# A nanobody's loops against Hha

The target is the hemolysin expression modulator Hha from Gammaproteobacteria: MEVKTKEDWLYQFRRCSSRETLEKVISHTRYKLTLAELEAFNSAVDHRLAELTMNKLYDRVPASVWKYVT

The starting nanobody, numbered sequentially along its chain, is: EVQLVESGGGLVQPGRSLTLSCAASGFTFSFSVRGWYRQAPGKQRELVAAITLFGTKYADSVKGRFTISRDNAKNSIYLQMNSLRPEDTALYYCAKYIRAGFLNFDESNVNYWGQGTQVTVSS

Computed backbone of the complex, before any changes:
């Protein structure tokens, strides 16, 4: 349980219903992360931003969605 | 839509300093990966500095002289350029990357560019 996967982070981020809430969670969490956790965390951040942008949950974010994520 | 506007360029003498600013407008994620690129006449555009959630990256040619920073409240990034040299002369572009999860700073991962601000370092 020492290194979270992308899915672990995504599950936690799905408690956030807005970008503002997600940004607060990221702000508090990022200082605790190791290099080993960085890729999974960043991938989950991107995934959750896509879901919040499109107001839709995804198992895999379609490639076409990324053009809408700002 | 996201727009990036650079400012702060100019003509300066070698050894002097400049601060570049890049303000973003539109809706953007505060922790998005952003960077500064530059293009000198006749050369390919090259990464100068990037800022991520977890840190910064610099081109070897500018390490110790340039500092990238971010002000999320103003949705802006900055490039503090100290000890400027004639070889720093270039058009400087602000960039925003597609995703935070890509730590590949190749410019193919940039989805928004500014128009550029000219920095000229000469006697």
């Amino acid at each position: 349980m020492e290194v979270k996967t992308k899915e672990d982070w995504l599950y936690q981020f799905r408690r956030c219903s807005s970008r503002e809430t997600l940004e607060k969670v990221i702000s508090h969490t990022r200082y605790k992360l190791t290099l080993a956790e960085l890729e999974a965390f960043n991938s989950a951040v991107d995934h959750r931003l896509a879901e919040l942008t499109m107001n839709k949950l995804y198992d895999r974010v379609p490639a076409s969605v990324w053009k809408y994520v700002t | 839509e996201v727009q990036l506007v650079e400012s702060g360029g100019g003509l300066v003498q070698p050894g002097r300093s400049l601060t570049l600013s890049c303000a973003a407008s539109g809706f953007t994620f505060s922790f998005s990966v952003r960077g500064w690129y530059r293009q000198a006449p006749g050369k390919q555009r090259e990464l100068v500095a990037a800022i991520t959630l977890f840190g910064t990256k610099y081109a070897d040619s500018v390490k110790g002289r340039f500092t990238i920073s971010r002000d999320n409240a103003k949705n802006s990034i900055y490039l503090q350029m100290n000890s400027l040299r004639p070889e720093d002369t270039a058009l400087y572009y602000c960039a925003k990357y597609i995703r935070a999860g890509f730590l590949n700073f190749d410019e193919s991962n940039v989805n928004y560019w500014g128009q550029g601000t000219q920095v000229t370092v000469s006697s």

All structures and changes in binding described here are computed, and none is measured.

## CDR1 and the helix around target Glu23

Would the CDR1 mutant F27L/F31Y bind less well than the starting design? No, it is predicted to bind about as well. Binder Tyr31 keeps Hha's Glu23 and Ile26 but loses Ser27 and Arg30. Hydrogen bonding to target Thr70 passes from binder residue 27 to Thr28, which may compensate. The starting design remains the running best.

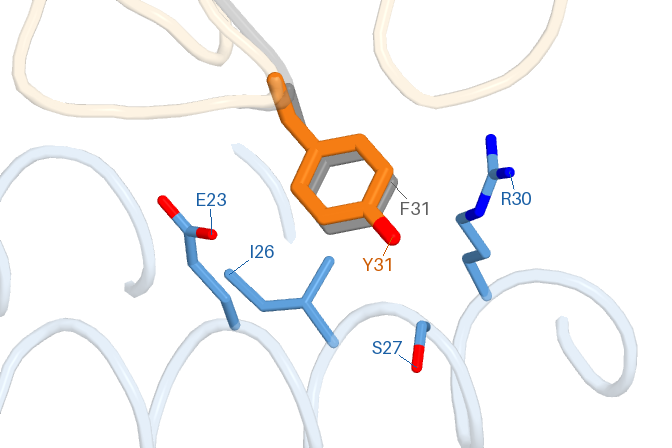
F31Y beside target Glu23, Ile26, Ser27 and Arg30, with the old side chain gray, the new one orange and target residues blue. These views use one predicted model apiece and draw its polar contacts as dashes; only those that persist from model to model count as bonds in the text.

Does F29P make the association less stable? Yes, predicted stability falls. Binder Phe29 rests against Hha's Glu23, Ile26, Val45 and Leu49 and forms a backbone hydrogen bond with Thr70. The mutant cannot be placed reliably, plausibly because proline lacks both the aromatic ring and a backbone NH.

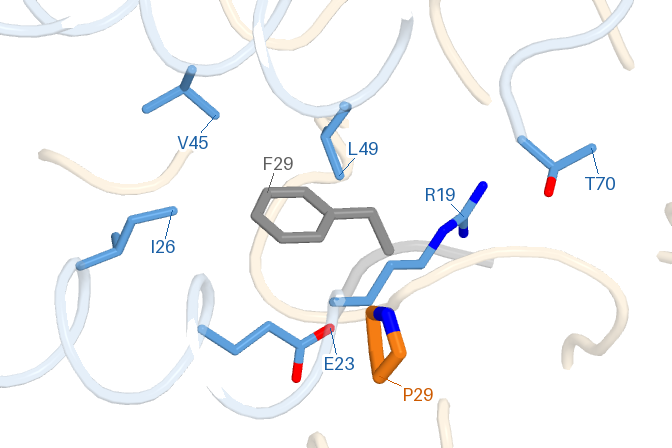
F29P laid onto the earlier pose, near target Ile26, Val45, Leu49 and Thr70.

Is T28V/F102N, spanning CDR1 and CDR3, predicted to bind more strongly? Yes, it appears to, and it becomes the running best. Binder Val28 only grazes target Thr70, and Asn102 brushes target Asp46, where phenylalanine had no lasting contact. The benefit may be indirect, since binder Leu53 now settles against Hha's Ile26, Arg30 and Phe41. Neither mutation can be credited alone.

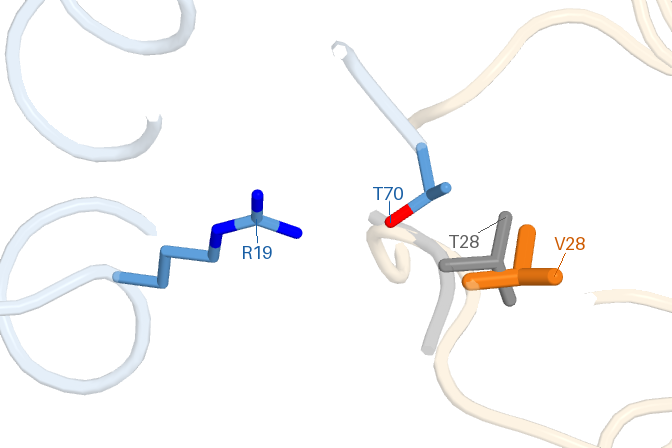
T28V near target Arg19 and Thr70.

Is F29T expected to increase affinity? No, a large decrease is expected, and no dependable binding arrangement emerges. Threonine retains a backbone NH yet fares poorly too. That suggests Hha's hydrophobic patch of Leu22, Ile26, Val45 and Leu49 needs the large nonpolar ring that neither threonine nor proline supplies.

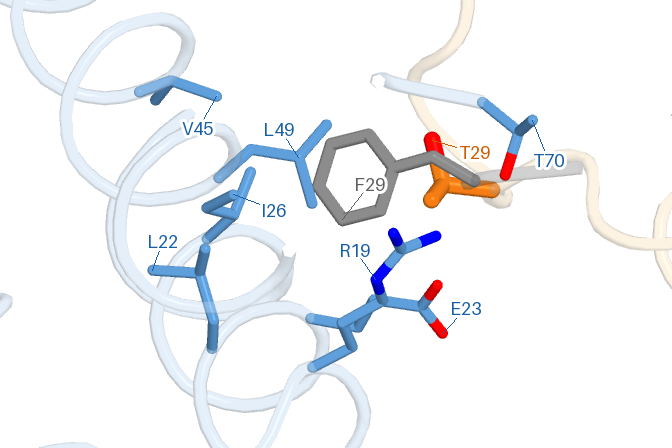
F29T laid onto the earlier pose, near target Leu22, Ile26, Val45 and Leu49.

## The loops facing target Arg30, Asn42 and Asp46

Is complex formation favored or disfavored by S32L/R99G? Strongly disfavored, in the prediction, with the binder's position left uncertain. Ser32 in CDR1 has no stable contact, while Arg99 in CDR3 lies against Hha's Asp46 and Trp66. Glycine removes that side chain and leucine may crowd CDR1, so either could be responsible.

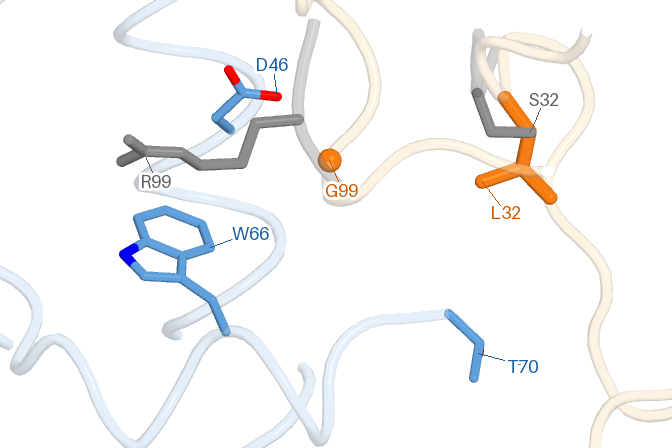
S32L/R99G laid onto the earlier pose, near target Asp46, Trp66 and Thr70.

Would ordering L53D/R99K give us a better binder? No, a worse one is predicted. Binder Lys99 keeps arginine's partners. In CDR2, Asp53 gains a salt bridge to target Arg30 and a hydrogen bond to Asn42, but gives up leucine's contacts with Ile26 and Phe41. Binder Ser30, Phe31 and Phe54 also lose contacts. The polar gains may not repay the lost packing.

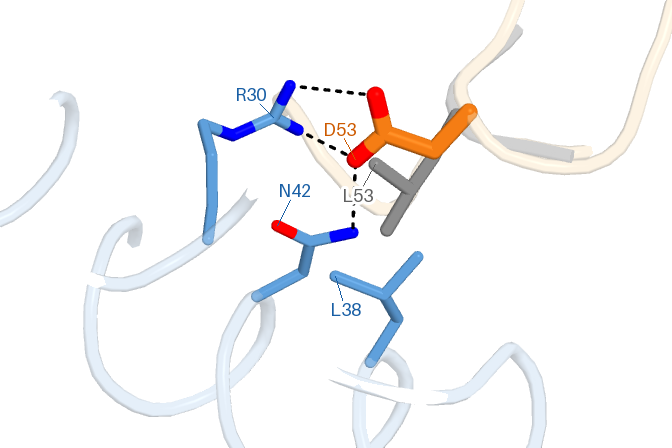
L53D near target Arg30, Leu38 and Asn42, with the old binder laid onto the new pose.

Would F54W/R99Y bind less well than the running best? No, it is predicted to bind better, and both mutations are carried forward. Binder Trp54 occupies phenylalanine's site among Hha's Arg30, Leu33, Leu38, Phe41 and Asn42, adding a hydrogen bond to Asn42, as its indole NH allows. Binder Tyr99 still meets target Asp46 and Trp66. The new bond may help, although the two mutations are not tested separately.

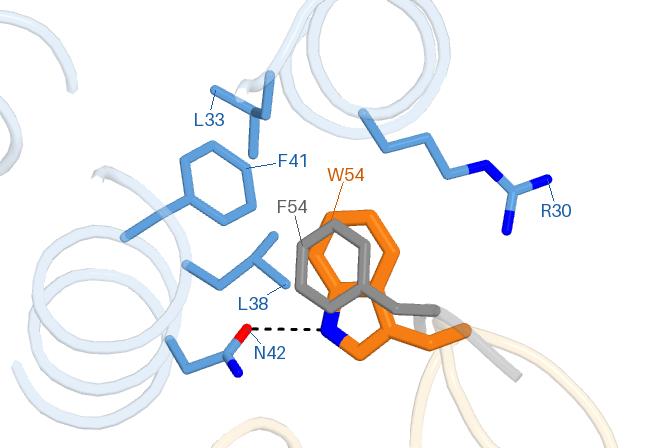
F54W among target Arg30, Leu33, Leu38, Phe41 and Asn42.

Does G101L in CDR3 destabilize the association? Yes, the modelled association is less stable. Leucine keeps the backbone bond to Hha's Asp46 and adds contacts with Phe41, Asn42 and Val45. However, binder Phe31 loses target Ser27 and Arg30, and binder Leu53 loses target Ile26. Bulk here seems to unsettle the other loops.

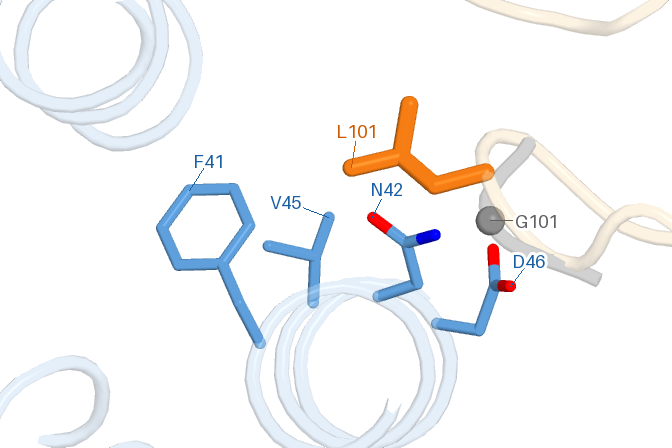
G101L beside target Phe41, Asn42, Val45 and Asp46.

## CDR3 and the target's C-terminal half

Is K96F/Y112L predicted to bind more strongly? No, it appears far weaker, and has no trustworthy placement. Binder Lys96 hydrogen-bonds to the backbone of Hha's Val69 and leans on Thr70, which binder Tyr112 just reaches. Phenylalanine's side chain cannot make that bond, though the change at 112 may also matter.

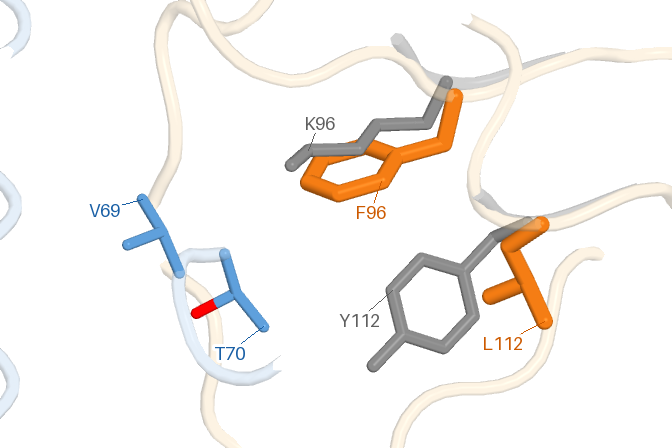
K96F/Y112L laid onto the earlier pose, near target Val69 and Thr70.

Is I98P expected to raise affinity? Yes, a large increase is expected, making this the running best. Where isoleucine only skims Hha's Trp66, proline nestles against both Trp66 and Val69. Binder Phe27 also trades its backbone bond to target Thr70 for packing against Thr70 and Glu20. Proline's rigid ring may hold CDR3 in a shape that suits this nonpolar surface.

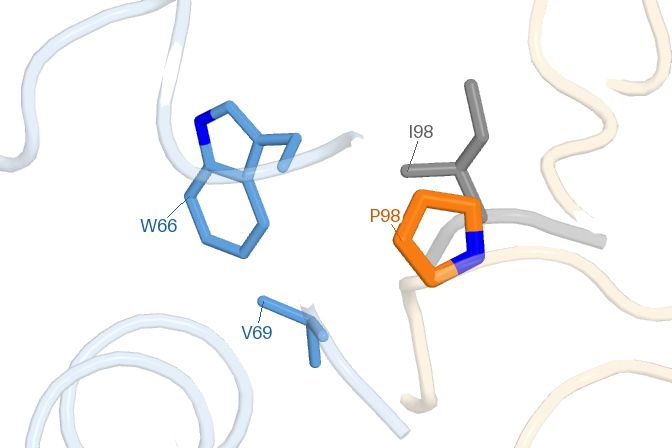
I98P beside target Trp66 and Val69.

Does G101K favor or disfavor complex formation? It is computed to disfavor it greatly. Lysine loses glycine's backbone bond to Hha's Asp46 and hardly engages Asp46 or Asn42. As with leucine at 101, binder Leu53 parts from target Ile26, again suggesting that a side chain here disturbs the wider fit.

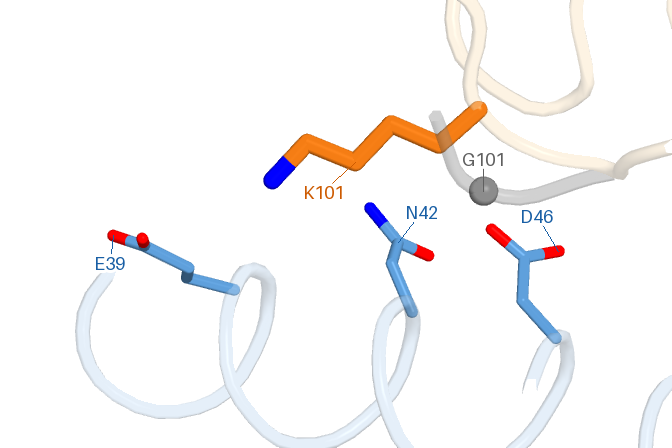
G101K near target Glu39, Asn42 and Asp46.

## CDR1 beside target Arg19 and Thr70

Would choosing F27D/S30D give us a better binder? No, an equivalent one is predicted, so the running best stands. Binder Asp27 replaces ring contacts with backbone bonds to Hha's Arg19 and Thr70. Binder Asp30 keeps its backbone bond to target Glu23, but loses serine's other hydrogen bond and brings like charges together. Gains and losses may cancel.

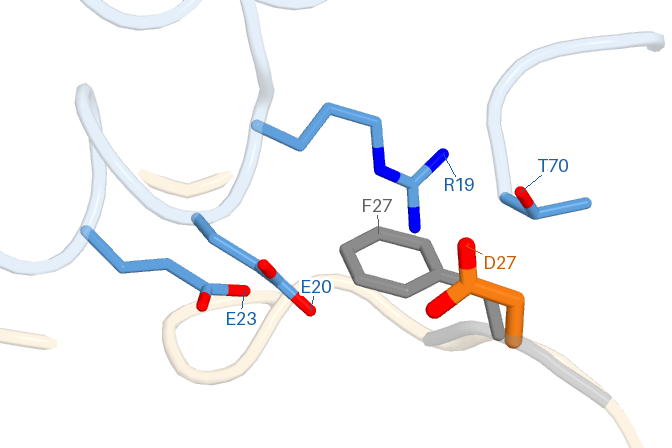
F27D near target Arg19, Glu20, Glu23 and Thr70.

Would V28H bind less well than the running best? Yes, far less well, by prediction. Histidine, like valine, makes only glancing contact, so its own contacts do not explain the drop. Binder Phe27, Ser30 and Trp54 all lose some packing. Perhaps the loop's shape depends on a small, beta-branched residue such as threonine or valine.

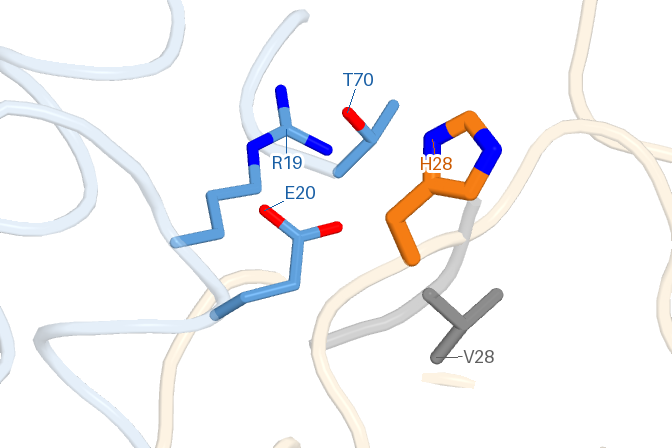
V28H near target Arg19, Glu20 and Thr70.

Does F27E/G101K make the association less stable? Yes, much less stable in the model. Binder Glu27 holds only a backbone bond to Hha's Thr70, giving up the ring's packing. Binder Lys101 reaches target Asn42 and keeps its bond to Asp46, but neighboring binder Asn102 loses its own. G101K alone is already very costly, so glutamate's share is unclear.

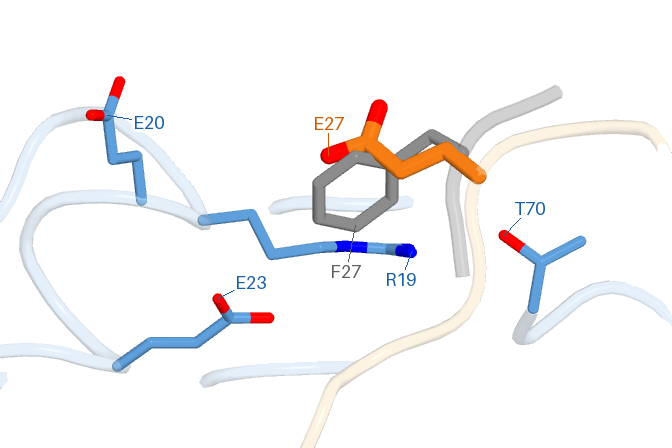
F27E near target Arg19, Glu20, Glu23 and Thr70.

## CDR3 at target Asp46

Is Y99R/G101R predicted to bind more strongly? No, it appears to bind much more weakly. Binder Arg99 retains tyrosine's partners, and Arg101 gains a salt bridge to Hha's Glu39 and a hydrogen bond to Ser43. Yet binder Asn102 loses its backbone bond to target Asp46, and CDR1 sheds some packing, which may outweigh those gains.

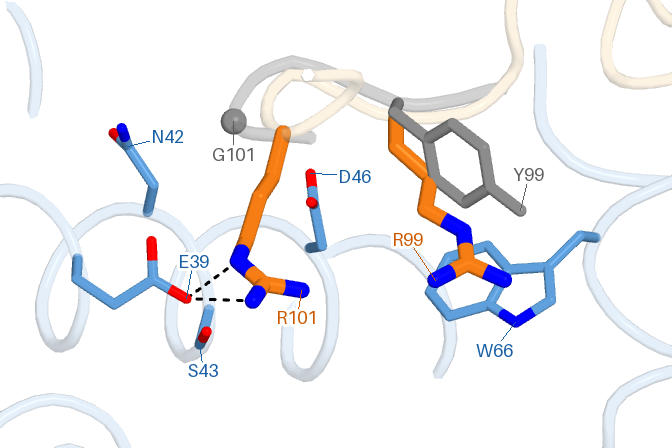
Y99R/G101R near target Glu39, Ser43, Asp46 and Trp66.

Should we expect F29S/Y99N to increase affinity? No, a steep fall is expected, and the complex cannot be modelled with confidence. Small polar groups replace the binder's rings at Hha's Ile26 and Leu49 patch and beside its Trp66. Earlier mutants suggest that losing binder Phe29 could be enough.

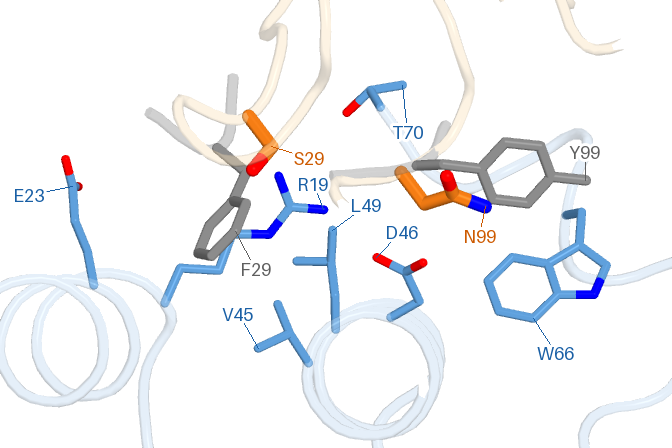
F29S/Y99N near target Glu23, Asp46, Leu49 and Trp66.

Is complex formation favored or disfavored by A100G? It is predicted to be heavily disfavored. The backbone bond to Hha's Asp46 survives, but binder Tyr99 loses target Trp66, and binder Phe27 and Phe29 lose contacts too. Removing alanine's methyl group probably leaves the loop too flexible to position its neighbors.

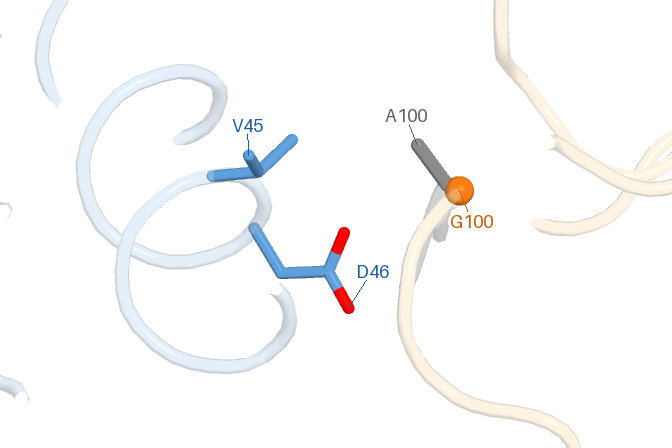
A100G beside target Val45 and Asp46.

Would ordering G101R alone give us a better binder? No, a far worse one is predicted. Arginine forms a salt bridge with Hha's Asp46, but binder Asn102 loses its backbone bond to that residue and binder Leu53 leaves target Ile26. Even a complementary charge seems unable to pay for the added bulk.

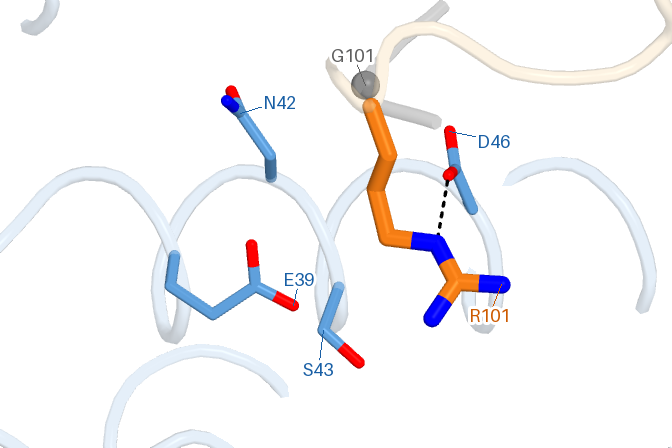
G101R near target Glu39, Asn42, Ser43 and Asp46.

Would F31Q/G101Y bind less well than the running best? Yes, predicted binding is far weaker. Binder Gln31 swaps broad ring contact for hydrogen bonds to Hha's Ser27 and the Glu23 backbone. Binder Tyr101 meets target Asn42 but loses the bond to Asp46. Both may contribute, and the result fits the other replacements of Gly101.

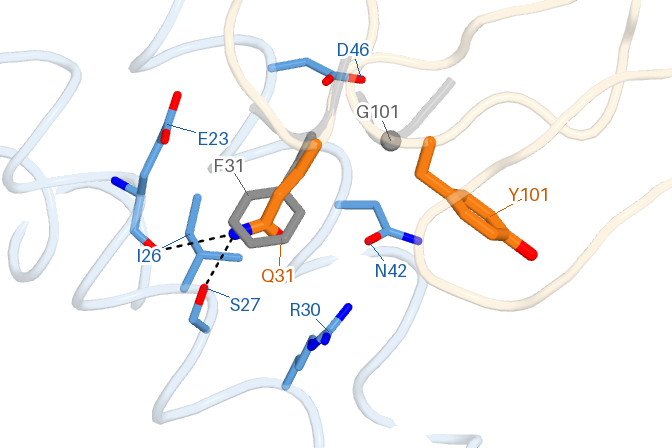
F31Q/G101Y near target Glu23, Ser27, Asn42 and Asp46.

## The whole interface

The best design overall carries T28V/F54W/I98P/R99Y/F102N and is predicted to bind far better than the start, with a confidently modelled interface: EVQLVESGGGLVQPGRSLTLSCAASGFVFSFSVRGWYRQAPGKQRELVAAITLWGTKYADSVKGRFTISRDNAKNSIYLQMNSLRPEDTALYYCAKYPYAGNLNFDESNVNYWGQGTQVTVSS

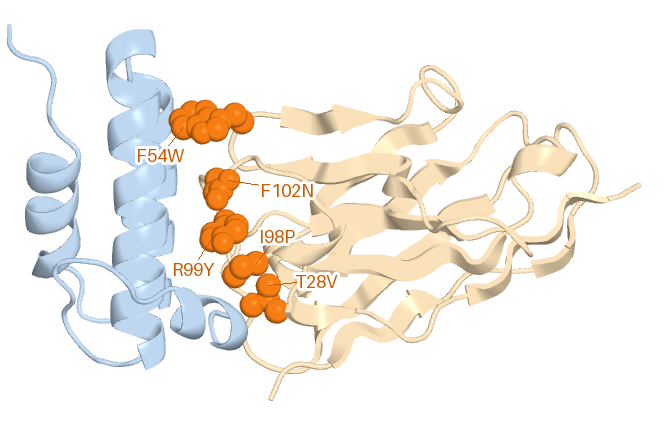
The final complex, with the target pale blue, the binder pale orange and side chains that differ from the start as orange spheres.

What, then, does Hha want from a binder? Along its helices, the predictions favor large nonpolar side chains: binder Phe29 against target Leu22, Ile26 and Leu49, an aromatic residue at 31, and Leu53 beside target Ile26 and Arg30. They also favor binder Trp54, bonded to target Asn42, together with binder Tyr99. At the target's C-terminal end, they favor binder Pro98 against Hha's Trp66 and Val69, and probably a hydrogen-bond donor such as lysine at 96.

Target Asp46 appears best held by the backbone of binder Ala100, Gly101 and Asn102. Binder positions 27 and 30 tolerate some change. The predictions argue against a small residue at 29, histidine at 28, glycine at 100 and a bulky side chain at 101, even one that adds a salt bridge.